The target is an SDR family NAD(P)-dependent oxidoreductase from Mycobacterium, and the sequence used here may be just one domain of it. The site is a largely nonpolar surface where a helix lies beside beta strands.

Target sequence: MKGVCVITGGVGGMGFATASIVGREQFVVVSDISEQRLASGVAELRRQGIDCEGVVCDITDSDSASRLIGESNQHGTVTSVVHTAGVSPSMGDAERASCA

The starting design is a 72-residue minibinder: MLVLESQRNGVARYVDRDTGRRYTVRARNVRGNVVAVRLGDTLTVIWRSRRTGEIRSLTVDAAEDTRIDIDD

Predicted structure:
Amino acid sequence: MKGVCVITGGVGGMGFATASIVGREQFVVVSDISEQRLASGVAELRRQGIDCEGVVCDITDSDSASRLIGESNQHGTVTSVVHTAGVSPSMGDAERASCA
Amino acid sequence: MLVLESQRNGVARYVDRDTGRRYTVRARNVRGNVVAVRLGDTLTVIWRSRRTGEIRSLTVDAAEDTRIDIDD
């Protein structure tokens, strides 16, 4: 049974490239807030021969994020989550910086 | 799971919480942040070249603490 890699922002530039690379070895779930971009990106990944699924997800919404993980687990064990959608540059790294 | 500990001055430091192994990625001549993914005993690092705008990657053995230098 292969692991599942979940990639948030997975059809934007870095996310799509990450999905294309990881998808050579694992099933990939890509997420994006735009259904239209997601459908286009998934179709392109599948043309490349990648086993993948798209899940519309607003990563700022905890119910949406929980559903993303739940949907991903239908394809196997989620072994990695890759965040390419990014956290705000002013707030996003390992420690919250004061924005004052 | 691979966790980013710090990222500053072009150096990203990771710890794998499952194994305790540490990885350091130094990246020069890249745009934005690098992405690192652990896949079994390998680490794949993905970045955007500052010079060409192309997205590139490399895969290294991740069975021990490793330092990776990227100069694109």

At the outset, binder V35, I46 and I55 cover the target helix around M14, A17, T18 and I21. Binder V37 and L39 meet the target around V22, while V37 and M1 reach the target strand holding V81 and V82.

All the structures and effects described here come from computer prediction, not measurement. Mutations always refer to the binder, and each design is compared with the current lead, the best so far.

Q: What does E5R + R38K + L39I + S57R do to the starting design?

A: Predicted affinity rises, and this becomes the current lead. The pose shifts, and binder R57 lies against target I21, which serine only grazed. Arginine's long hydrocarbon stem may help cover that nonpolar residue, though no mutation is isolated. Binder I39 keeps target Q26 but loses V22, K38 brushes target S80, and position 5 still has no stable contact.

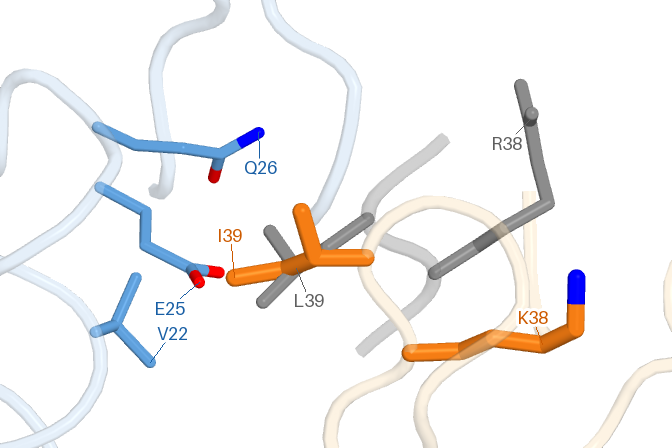
L39I and R38K near target V22, E25 and Q26, with old side chains in gray, new ones in orange and target residues in blue. Each close-up shows one of several predicted models, with close polar atoms joined by dashes; the discussion ignores those that don't recur across predictions.

Q: How does I39N + R57K compare?

A: It ranks worse. Both new side chains keep their target partners, Q26 and I21. Elsewhere, binder M1 and L2 gain contacts around target V78 and T79, and V35 trades target T84 for V82. Binder V37 loses target V82 and I46 loses target M14, and that lost packing may outweigh the gains.

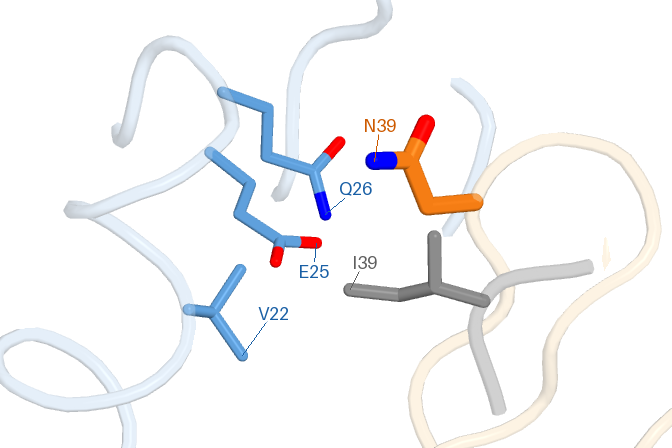
I39N beside target V22, E25 and Q26.

Q: What happens with two tyrosines, V35Y + I55Y?

A: The modelled interface deteriorates. Binder Y35 adds target V82 and H83 to valine's partners, and Y55 touches the same residues as isoleucine. But binder V37 loses target V82 and I46 loses target M14, so the rings may be displacing their neighbors.

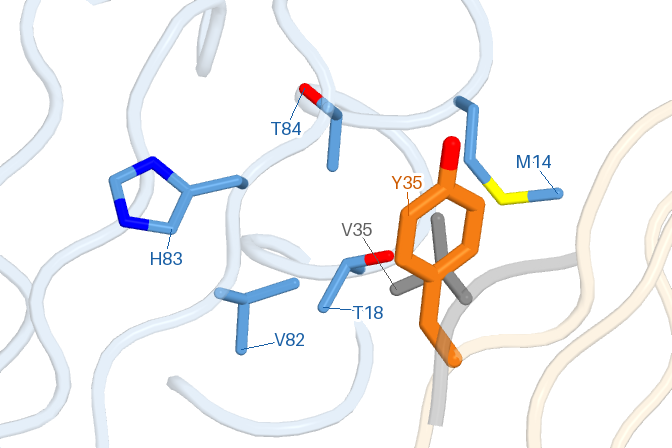
V35Y with target M14, T18, V82, H83 and T84.

Q: And M1Y + V35H + R57V?

A: Predicted affinity falls sharply, and the binder cannot be placed reliably. In the current lead, M1 rests on target S80 and C99, V35 on M14 and T84, and R57 on I21. Rings at the first two positions or a shorter reach at the third could each be responsible.

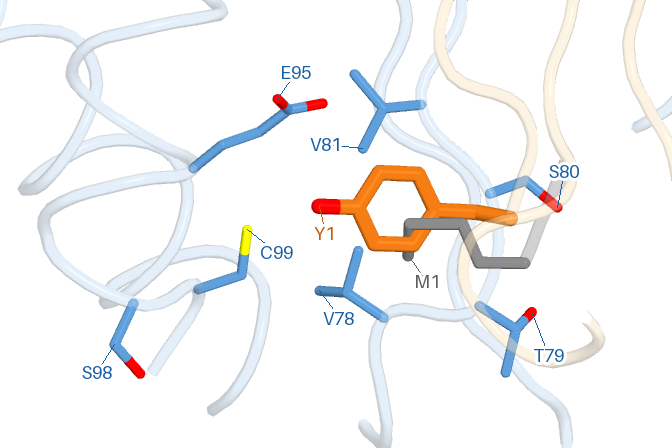
M1Y among target V78, T79, S80, V81 and C99.

Q: What about R48H + I55L?

A: This design ranks far worse. Binder H48 settles on target M14, which arginine only skimmed, while L55 keeps target M14 and A17 but loses G13. Binder R57 also ends up near target R24, and repulsion between those positive charges may contribute.

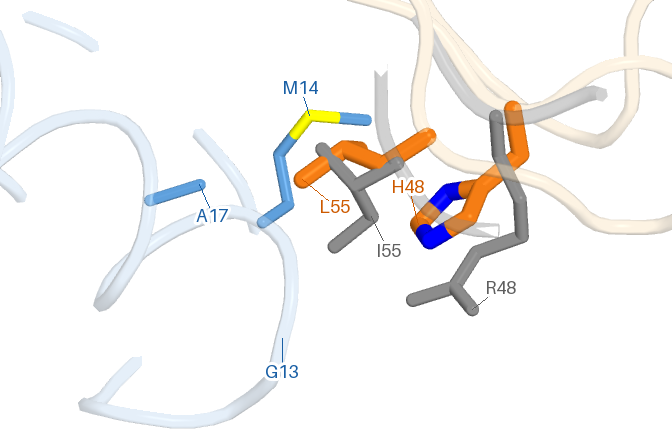
I55L and R48H by target G13, M14 and A17.

Q: How does N33S + I55D fare?

A: It underperforms badly in silico, with no dependable pose. Binder N33 has only a glancing contact in the current lead, whereas I55 covers target G13, M14 and A17. Aspartate is the likelier culprit, since that patch offers no opposite charge.

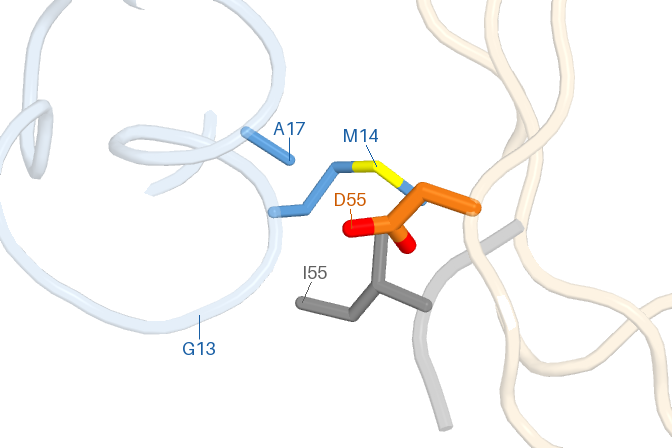
I55D next to target G13, M14 and A17.

Q: What comes of the charged pair V37E + I39K?

A: The modelled interface deteriorates severely, leaving the binder's position uncertain. Binder V37 normally nestles against target V22 and V82, and burying glutamate between valines would be costly. The effect of lysine replacing I39, beside target Q26, cannot be separated here.

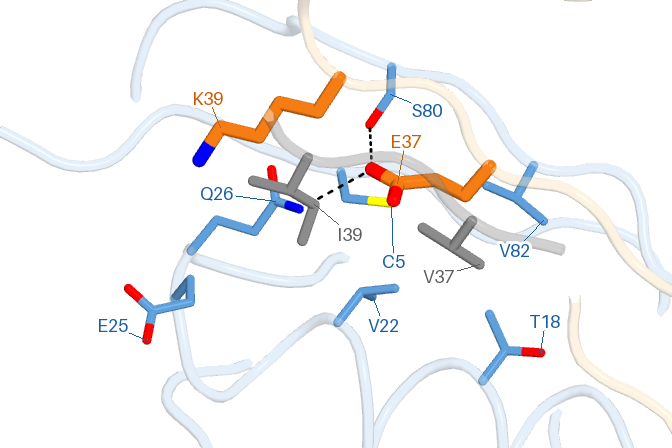
V37E and I39K with target C5, V22, E25, Q26 and V82.

Q: Where does M1L + V35E + I39L land?

A: Far below the current lead in the ranking, and without a credible pose. The leucines are fairly conservative swaps, but E35 puts a charge where valine lay against target M14 and T84. That seems the harshest change, although losing methionine could also matter.

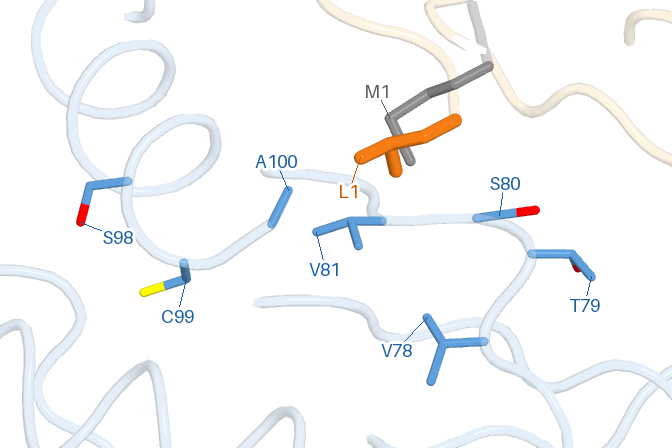
M1L near target V78, S80, V81 and C99.

Q: What is the effect of V35T + W47R + R48W?

A: Predicted affinity falls steeply, and no clear pose emerges. Threonine makes position 35 more polar beside target M14. Binder W47 and R48 only graze that methionine, but neighbors on a strand point opposite ways, so exchanging them might disturb the binder's own packing.

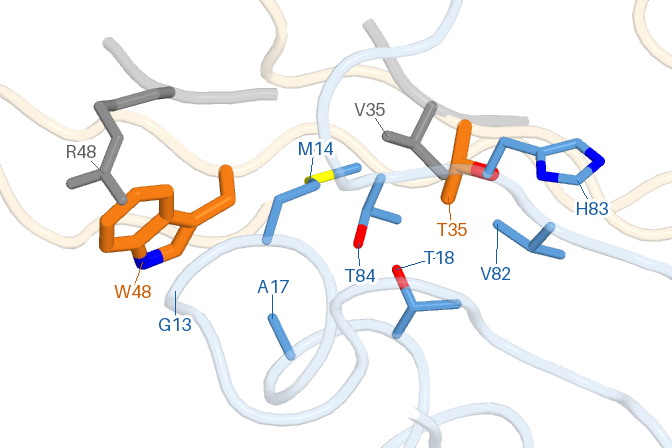
V35T and R48W around target G13, M14, V82 and T84.

Q: How about R8E + I39L + R48F?

A: It underperforms in silico. Binder position 8 stays clear of the target, and L39 keeps target Q26. Binder F48 presses on target G13 and M14 as I55 loses M14, suggesting that the ring takes over an existing contact.

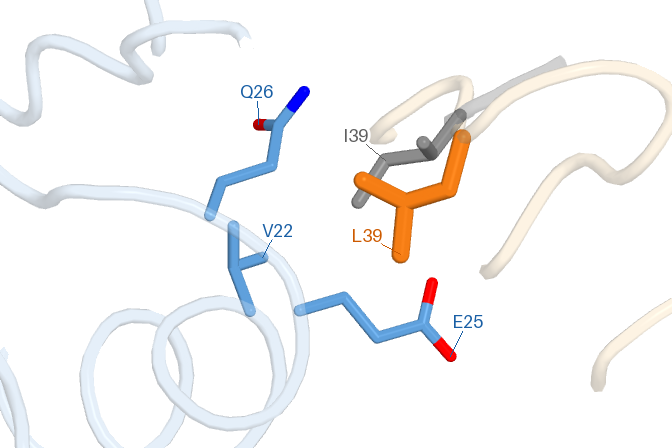
I39L alongside target V22, E25 and Q26.

Q: What does Q7R + R17L + I39K bring?

A: Predicted affinity rises sharply, making this the current lead. Binder positions 7 and 17 had no lasting target contact. Now R7 hydrogen-bonds to the backbone of target H83 and A85, and L17 lies against target E95, R96 and C99. Binder K39 leaves target Q26 for a salt bridge with E25.

Binder M1 also gains target V78 and E95, and L2 pairs backbone to backbone with target T79. Together these gains apparently outweigh V37 losing target V82 and I55 losing target G13 and M14. No single mutation can take the credit, but K39's presence here points to V37E as the trouble in the earlier charged pair.

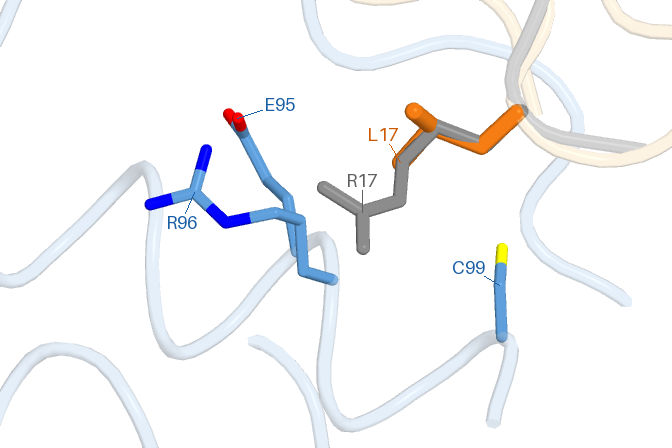
R17L with target E95, R96 and C99, the old binder overlaid on the new pose.

Q: What does M1F + K38N do?

A: It ranks far worse and yields no trustworthy pose. Binder M1 now fits among target V78, T79, V81, E95 and C99, where a rigid ring may not follow methionine's flexible path. Binder K38 has backbone hydrogen bonding with target T79 and S80, which could also be disturbed.

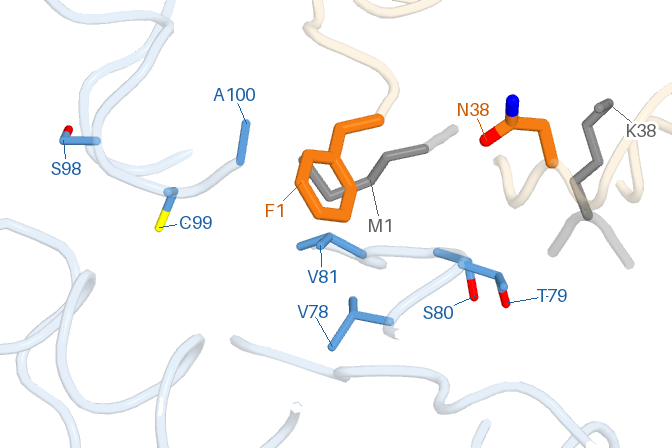
M1F and K38N near target V78, T79, S80, V81 and C99.

Q: And M1Y + A36V?

A: Again the modelled interface deteriorates drastically, with no settled pose. Tyrosine puts another ring in methionine's place, suggesting the same problem of shape. However, binder A36 is just within reach of target V82, and valine might crowd it.

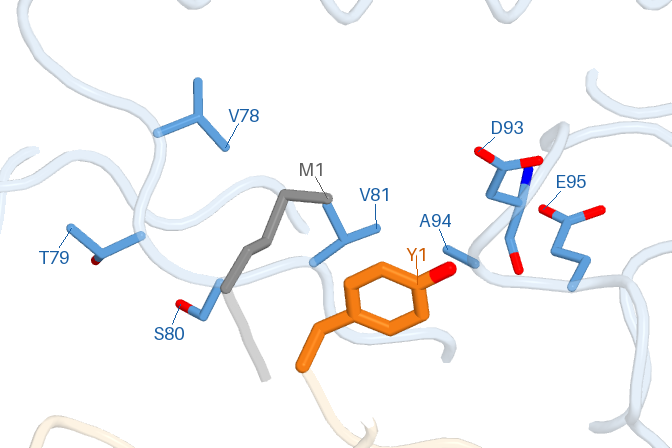
M1Y with target V78, T79, S80, V81 and E95.

Q: What happens with Y14F + A63D?

A: It outperforms the current lead in silico and replaces it. One mutation removes a hydroxyl from a binder strand, and the other adds a charge to a loop. Neither position holds a target contact before or after, so the contacts do not explain the gain.

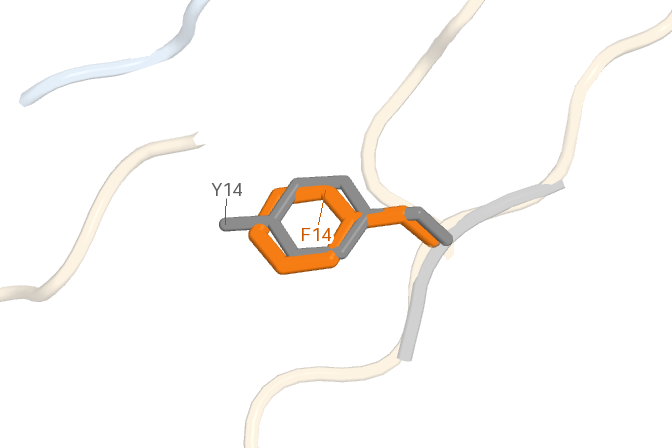
Y14F, with no target residue close enough to be drawn.

Q: How does L4F + N33S + I55F turn out?

A: Predicted affinity falls a long way, and the pose shifts. Binder L4 lay against target H83 and V87, but F4 only skims the region around E95. Binder S33 lacks asparagine's hydrogen bonds to the backbone of target T84 and A85, and M1 loses target V78, V81 and E95. Binder F55 gains target G13 and M14, and F14 gains target S98, apparently too little to compensate.

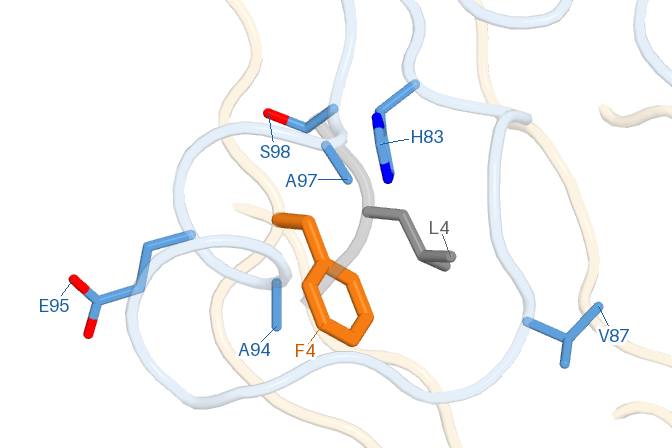
L4F with target H83, V87, E95 and S98.

Q: What about M1Q + V35M + I46L?

A: This one ranks far worse, with the pose unresolved. Glutamine brings a polar amide into M1's mostly nonpolar niche. The other mutations remove beta-branched side chains, which suit strands: V35 against target V82 and T84, and I46 against target M14, T18 and I21. Any of the three might spoil the fit.

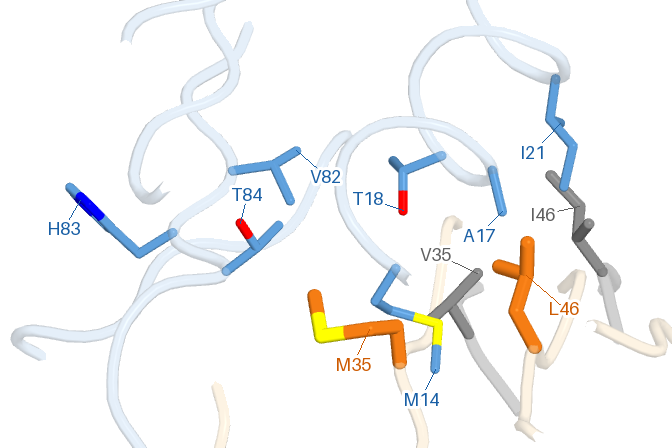
V35M and I46L with target M14, T18, I21, V82 and T84.

Q: How does M1L + R7H + A36V + R57Q perform?

A: It underperforms heavily in silico, and its placement is unreliable. Histidine probably cannot match R7's reach to the backbone of target H83 and A85. Binder M1's packing, R57's contact with target I21 and the small side chain near target V82 all change too, so the cause remains open.

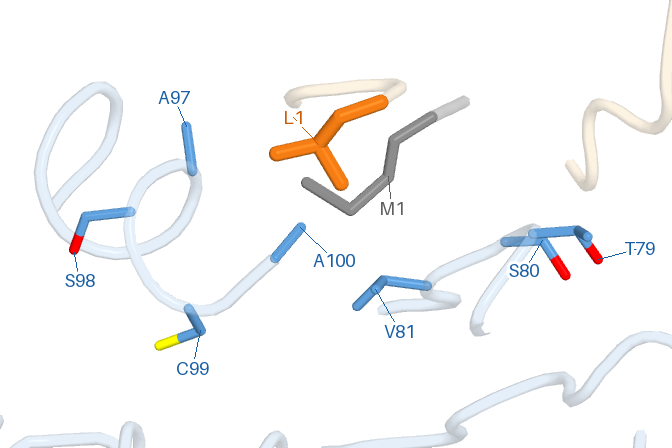
M1L beside target T79, S80, V81 and C99.

Q: What follows from L17K + A36W + I46Q + R48Y?

A: Predicted affinity falls dramatically, and no convincing pose remains. Lysine would bring a positive charge near target R96, while glutamine puts a polar group where I46 covered target M14 and I21. Large rings at the marginal contact positions 36 and 48 may add crowding.

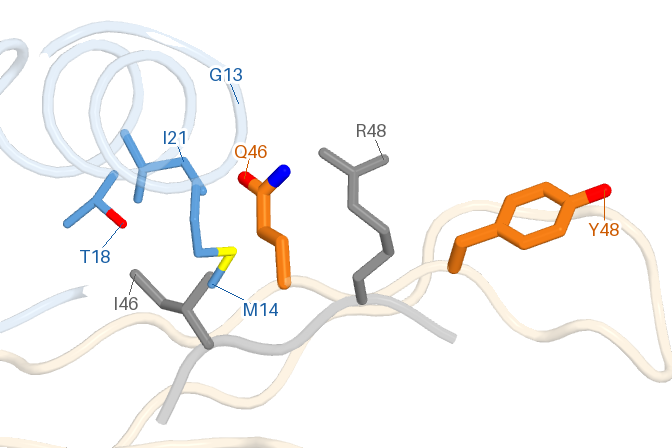
I46Q and R48Y with target G13, M14, T18 and I21, the variant overlaid on the earlier design's pose.

Q: And D18I + V35P + K38R?

A: The modelled interface deteriorates greatly, with no firm pose. Proline lacks a backbone NH and could distort the strand carrying both V35 and K38, which has a backbone hydrogen bond with target S80. Binder D18 only brushes target C99, so proline is the chief suspect, though it is not tested alone.

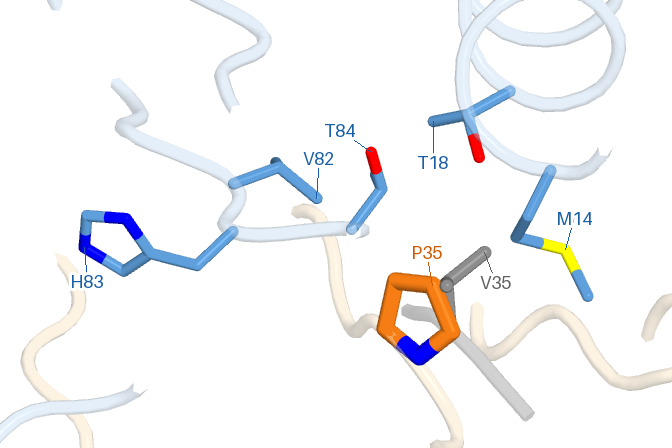
V35P among target M14, T18, V82, H83 and T84.

The best design overall is the one produced by Y14F + A63D. It ranks far better than the start, has a confidently predicted interface, and carries E5R + Q7R + Y14F + R17L + R38K + L39K + S57R + A63D.

Final sequence: MLVLRSRRNGVARFVDLDTGRRYTVRARNVRGNVVAVKKGDTLTVIWRSRRTGEIRRLTVDADEDTRIDIDD

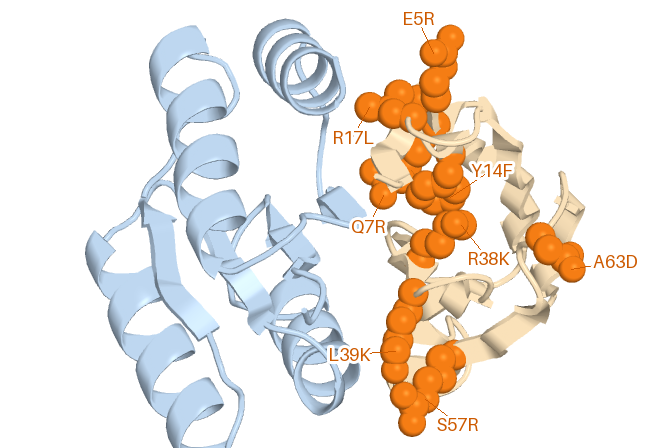
The final complex, with the target in pale blue, the binder in pale orange and side chains that differ from the start as orange spheres.

So what does this target want? Mutations always came in groups, so individual preferences are inferences. The predictions favor a binder that pairs with the target's strand, through L2's backbone bonds to target T79 and V81, supported by K38 at target S80. They favor flexible methionine at position 1, nonpolar V3 and L4 along that strand, and leucine at 17 against target E95, R96 and C99.

Compact, branched nonpolar side chains suit the rest: binder V35 on target V82 and T84, V37 on C5 and V22, I46 on M14, T18 and I21, and I55 on A17. Around them, the predictions favor binder R7 and N33 hydrogen-bonding to the target backbone from H83 to A85, K39 opposite target E25, and R57 lying across target I21.

They disfavor designs with acidic residues at binder positions 35, 37 or 55, proline at 35, larger side chains at 36, or rings at 1, 4, 35, 48 or 55. On this surface, a bigger side chain that gains contacts often does so while its neighbors lose theirs.